The target was an AAA domain-containing protein from Micrococcales.

Target sequence: MNEPRQPDGALILISAPPGTGKSTVLPHMISLARGRAVVADIDEVLEHGTLLGVKVADRSAAAIWPAYDRLWERITSFVTRSGFDMVLFAQVLDKHPAPGAGTVIGWEIDDDVRDIRLQNRQESKATIADARLDAIALRKLLPRSSIIYTSRAETPERCADALWRAVEPHLQSK

Starting nanobody, numbered sequentially along its chain: QVQLVESGGGLVQAEGSLRLSCLVSGDIGSFGSLGWYRQAPGKQREFVARIFSNDVTIYADSVRGRFTISKDNSKKTLYLQMGSLQPEDTAVYYCRLRYRASYWGQGTQVTVSS

Predicted complex (target, then binder):
Amino acid sequence: MNEPRQPDGALILISAPPGTGKSTVLPHMISLARGRAVVADIDEVLEHGTLLGVKVADRSAAAIWPAYDRLWERITSFVTRSGFDMVLFAQVLDKHPAPGAGTVIGWEIDDDVRDIRLQNRQESKATIADARLDAIALRKLLPRSSIIYTSRAETPERCADALWRAVEPHLQSK
Amino acid sequence: QVQLVESGGGLVQAEGSLRLSCLVSGDIGSFGSLGWYRQAPGKQREFVARIFSNDVTIYADSVRGRFTISKDNSKKTLYLQMGSLQPEDTAVYYCRLRYRASYWGQGTQVTVSS
């Protein structure tokens, strides 16, 4: 007897530059999902900043990036073809490592707030400048209606609320 | 390992044109952004142009409308077409690949004479 197959779940990306607050917001997004979607950060597969024994910040890491992309392609495909939606936090990437994303939502904060957060993490001036260029790219890549702005006054919980409200209409499972 | 090798620099007259190339060895270019930076004598290295794999481009204000960044993924080559060159464009031009880490080329000299 053949059982009806579940339709594939949706993959929704939340794209933001480094320093926007993805790790701070992630636990609140998981709580808001209440099991309706797998919520993850694209960096969660790293082991103490490494993959396959290589630090991803090191110049030698270039050899492992195809494997990194294949890993995410497999993870997202497994989740979605099992019928579950997935919400994935990602950096501003020119090519999404997980094909099949139907919806990309941008997440934006004030530039000076992001600068300060990156400075507090002791990131270089070059890294901070790169994050500003990523923010510009986000605005060029996405329509304004797909970009969620959160102000410096917002708590992580309220940021997660705003992001979840933007994600929820795109979920397949209800 | 990732290597970037710039070429195409040289001496050119003001208002002239030059095309820089950067050959990228390695596969990371399909997942990272490629860009051009420059460093004039006595100055800090500055951003010139950046291109993403979906062909979105970003330019420094000082070169917008005069320079065009492009790439050819099949040849693993990044290009910078420089037009309307002025003496202040004189610098060493560097190719950069960025994803998690930065990879820099050795640079190619561009000299614009008046």

All structures and changes in binding described here were predicted by computation, and none was confirmed by experiment.

The first round changed I to Y at position 58, in the binder's CDR2, after which the binder was predicted to hold the target more loosely than the template, the best design so far. I58 had packed against the target's helical residues I136, A137 and K140, whereas tyrosine kept only K140. Small gains elsewhere did not compensate, suggesting that this surface suited a compact, branched hydrocarbon better than a large ring.

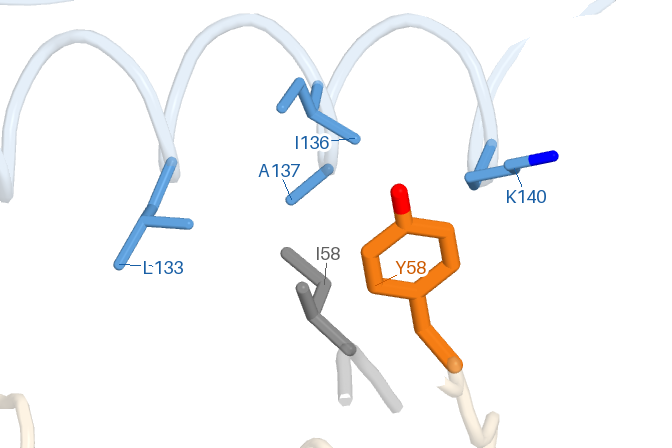
I to Y at position 58 near the target's L133, I136, A137 and K140, with the old side chain gray, the new one orange and target residues blue. Throughout, dashed lines are the polar contacts of just the one model drawn; a bond that most other predictions lack is treated as absent in the text.

Following T to A at position 57, the binder was expected to bind about as tightly as the template, which was retained. The backbone of T57 had formed a hydrogen bond to the target's K140, which alanine only grazed. That bond apparently contributed little.

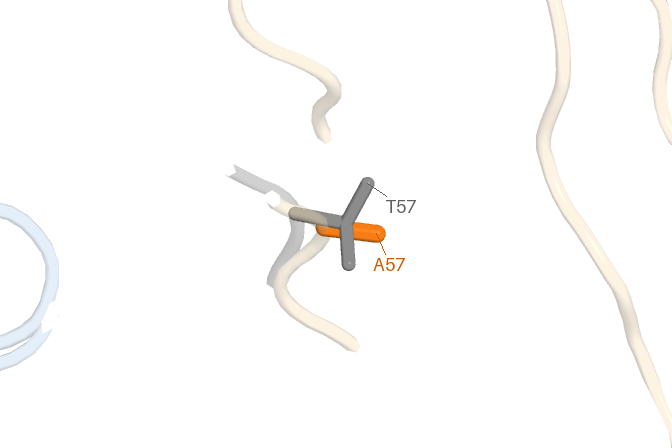
T to A at position 57, with no target residue near enough to be drawn.

Round three combined S to K at position 30, G to L at position 32 and Y to N at position 103, with an unfavorable predicted effect. K30 formed a salt bridge with the target's E73, and L32 packed against its D94. In CDR3, however, Y103 had lain against the target's R59 and A62 and hydrogen-bonded to the backbone there, while the shorter asparagine scarcely reached R59. That loss was a plausible cause, although the mutations were not separated.

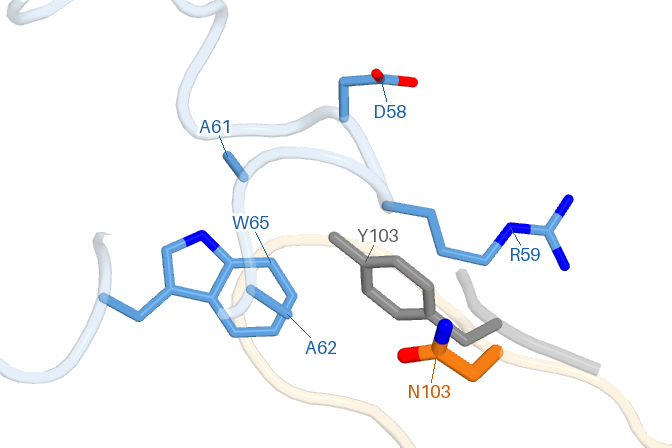
Y to N at position 103, with the target's D58, R59, A61, A62 and W65.

The binder with S to Y at position 30 matched the template in predicted binding and was set aside. This CDR1 serine had only brushed the target's D94 and K95, and the larger ring found no lasting partner.

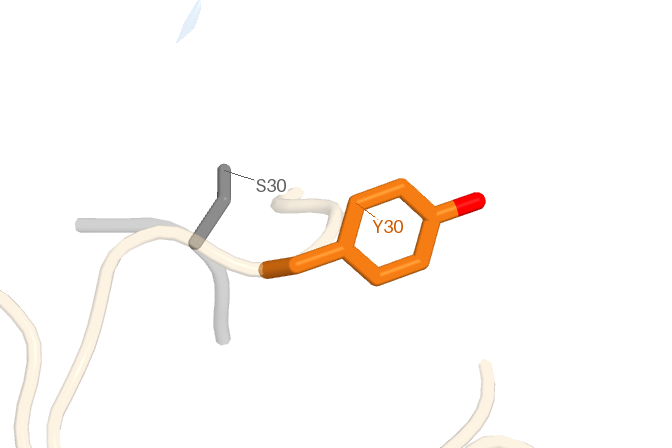
S to Y at position 30, with no target residue within drawing range.

Round five brought together G to Y at position 32, T to I at position 57 and A to D at position 101, and was computed to destabilize the complex. Y32 made no stable contact, I57 preserved the backbone bond to the target's K140, and D101 packed on the target's A57 as alanine had. A carboxylate near the target's D58 may have been unwelcome, but the contacts offered no clear explanation.

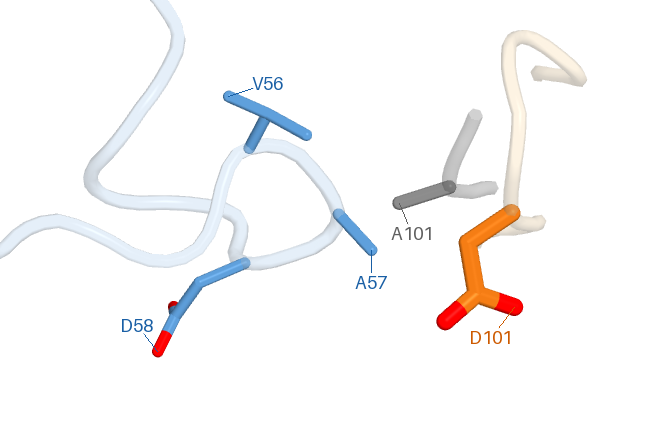
A to D at position 101, with the target's V56, A57 and D58.

After G to T at position 32, F to K at position 52 and S to R at position 102, the modelled hold was far looser than the template's, and the binder could not be placed reliably. G32 and S102 had hardly met the target, but F52 had packed against its D94 and A137. Replacing that ring with a flexible, charged chain was the likeliest culprit, though this remained untested on its own.

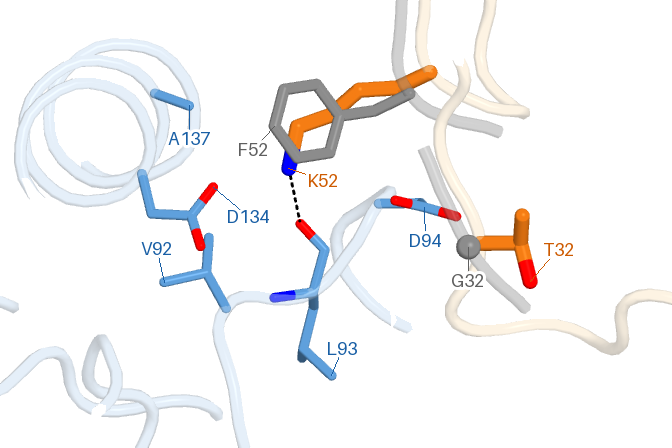
F to K at position 52 and G to T at position 32, with the target's V92, L93, D94, D134 and A137.

Following F to N at position 31, tighter binding was predicted, and this design became the template. F31 had rested against the target's D69 and K95. Asparagine made no persistent contact, while the binder's I28 settled onto the target's P66. Removing a hydrophobic ring from between charged residues may have spared them the cost of shedding water, or may have let CDR1 sit more comfortably.

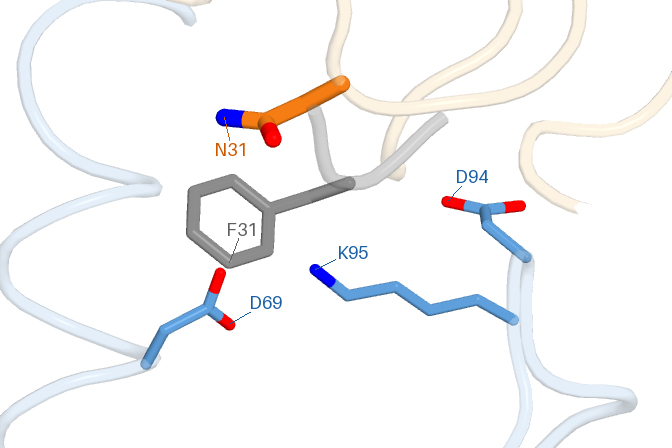
F to N at position 31, with the target's D69, D94 and K95.

Round eight, A in place of I at position 28, was neutral for predicted binding and was not kept. Alanine gave up the packing on the target's P66, while the binder's F52 picked up the target's L141. The P66 contact seemed dispensable.

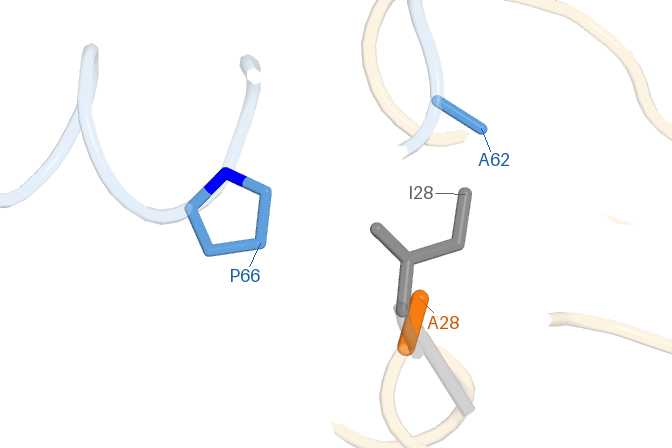
I to A at position 28, with the target's A62 and P66.

The binder with R to G at position 98 fell far short of the template in the prediction. This CDR3 arginine had packed against the target's D130 and formed a salt bridge with D134, on the acidic part of the helix. Glycine lost both, but it also removed the whole side chain and freed the backbone, so charge could not be assumed to be the cause.

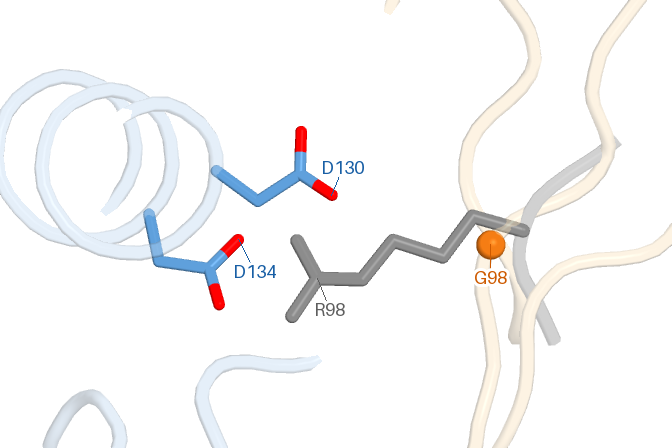
R to G at position 98, with the target's D130 and D134.

In round ten, I to V at position 28 left the computed stability of the complex essentially unchanged, and the template stayed. Like alanine, valine lost touch with the target's P66, reinforcing the impression that little depended on this side chain.

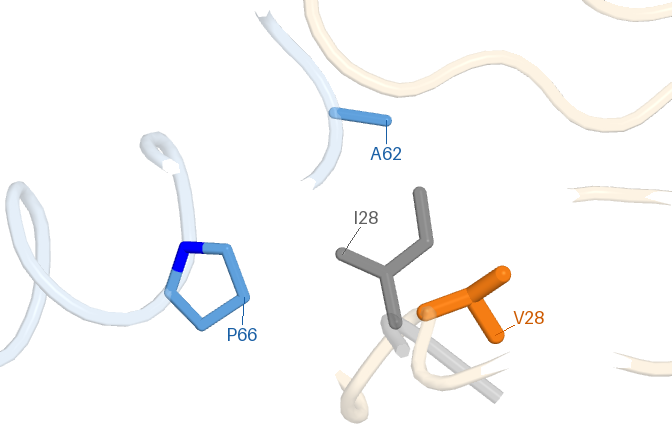
I to V at position 28, with the target's A62 and P66.

After R to I at position 100, the binder was predicted to grip less tightly than the template. R100 had packed against the target's W65 and Y68 and formed a salt bridge with D69. Isoleucine packed on the target's V56 and W65 but had no charge to offer. The site probably favored arginine because it could both lie along aromatic rings and reach a carboxylate.

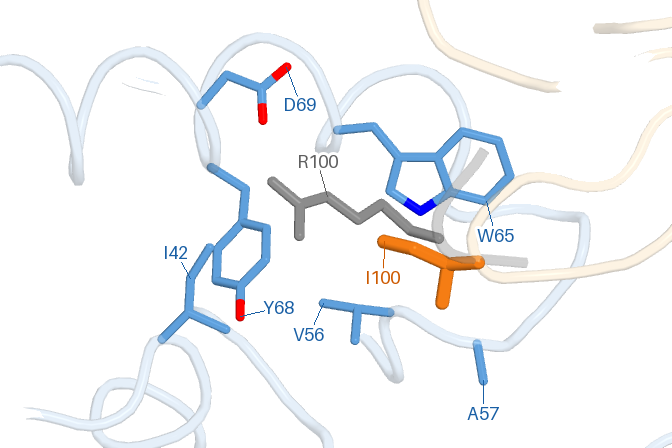
R to I at position 100, with the target's I42, V56, A57, W65, Y68 and D69.

Following R to I at position 98, binding was expected to equal the template's, and the mutation was not adopted. Isoleucine lost the contacts with the target's D130 and D134, just as glycine had. The salt bridge therefore appeared replaceable, and glycine's large penalty more likely reflected lost bulk or a loosened CDR3.

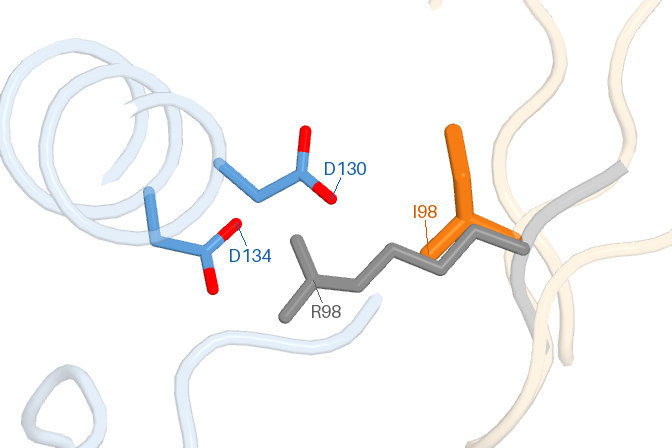
R to I at position 98, with the target's D130 and D134.

Round thirteen, V to L at position 56, was unfavorable for predicted binding. The binder's valine had packed against the target's K140 and L141, and leucine kept both while adding A137. The contacts did not account for the decline, although the longer side chain may have fitted less well.

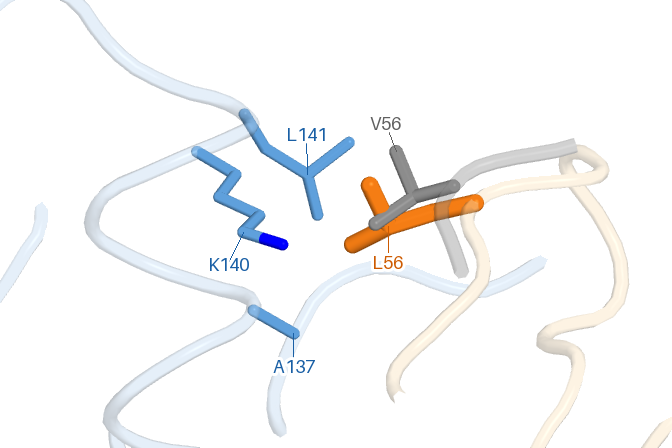
V to L at position 56, with the target's A137, K140 and L141.

The binder with I to K at position 58 was modelled to underperform the template by a wide margin. Lysine left the target's I136 and A137 for its H96, and the binder shifted. Its F47 lost the target's L133, its F52 lost A137, and its R50 lost the salt bridge to D134. Together with the tyrosine result, this suggested that the fit of isoleucine on the nonpolar patch helped to position the surrounding interface.

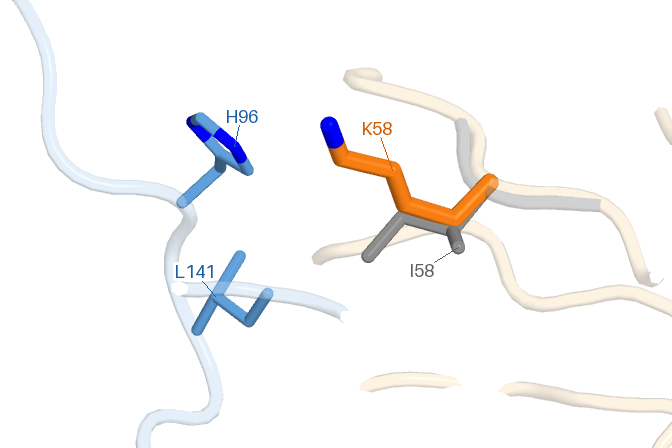
I to K at position 58, with the old binder laid onto the new pose and the target's H96 and L141 drawn.

F to Y at position 52 was computed to stabilize the complex greatly, and the resulting design became the template. Phenylalanine had packed only on the target's A137. Tyrosine also packed on L93 and D134, and formed hydrogen bonds to the D134 side chain and the backbone of L133 and D134. The binder's N54 and V56 gained packing along the same helix, although its S53 lost a bond to the backbone of the target's D94. The added hydroxyl probably anchored the ring by finding polar partners without sacrificing nonpolar contact.

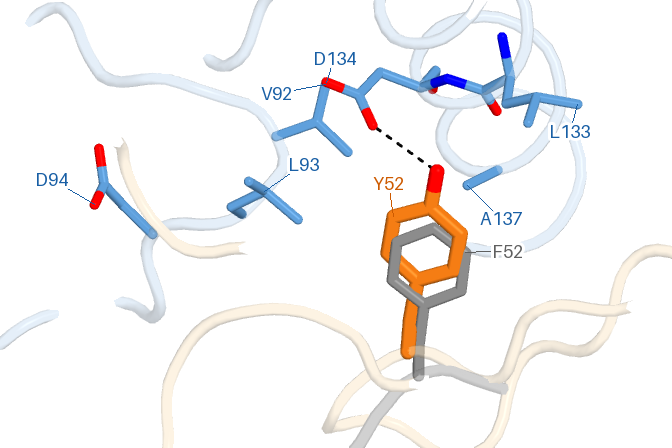
F to Y at position 52, with the target's V92, L93, D94, L133, D134 and A137.

After G to H at position 29, S to K at position 30 and G to A at position 32, the binder was predicted to hold on more tightly than the template, and all three mutations were kept. Where G29 had made no stable contact, histidine packed against the target's W65 and D69 and hydrogen-bonded to D69. K30 only skirted the target's D69, E73 and K95, and A32 gave up glycine's backbone bond to the target's L93. Histidine was the most visible contributor, but no variant isolated it.

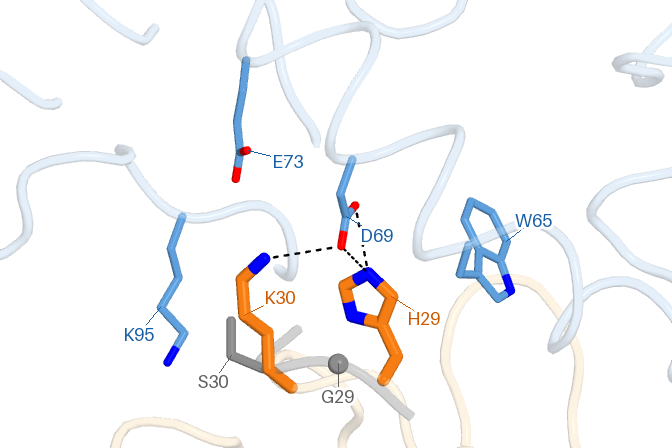
S to K at position 30 and G to H at position 29, with the target's W65, D69, E73 and K95.

This design, carrying H29, K30, N31, A32 and Y52, was the best overall, with a confidently modelled interface and far stronger predicted binding than the starting nanobody.

Final sequence: QVQLVESGGGLVQAEGSLRLSCLVSGDIHKNASLGWYRQAPGKQREFVARIYSNDVTIYADSVRGRFTISKDNSKKTLYLQMGSLQPEDTAVYYCRLRYRASYWGQGTQVTVSS

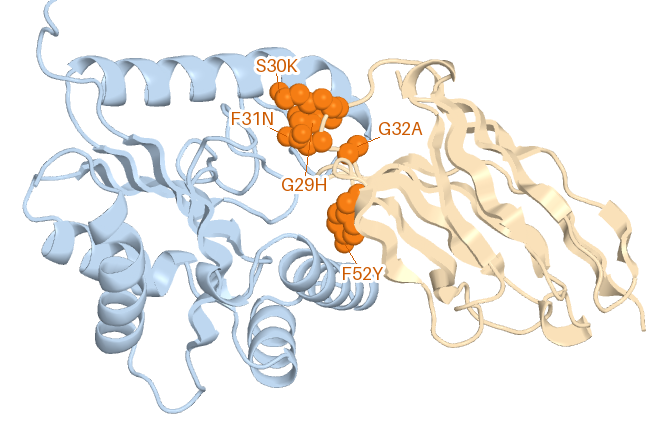
The whole final complex, with the target pale blue, the binder pale orange and side chains that differ from the start as orange spheres.

The predictions favored a binder fitted closely to the target helix running from D130 to L141. Its nonpolar surface was best met by compact, branched side chains, the binder's V56 and I58, with F47 alongside. Position 52 favored an aromatic ring that could also hydrogen-bond, as tyrosine did at the target's D134. The binder's R50, R96 and R98 paired with the acidic residues of that helix, although position 98 seemed to need a substantial side chain more than a charge.

Around the target's W65, the predictions favored side chains combining packing with polar interactions: arginine at binder position 100 and, less certainly, histidine at 29 and tyrosine at 103. Position 31 did better with asparagine than phenylalanine, while positions 28, 30 and 57 tolerated the single substitutions tried. The choices to avoid, as predicted, were tyrosine or lysine at 58, leucine at 56, glycine at 98, isoleucine at 100 and possibly lysine at 52.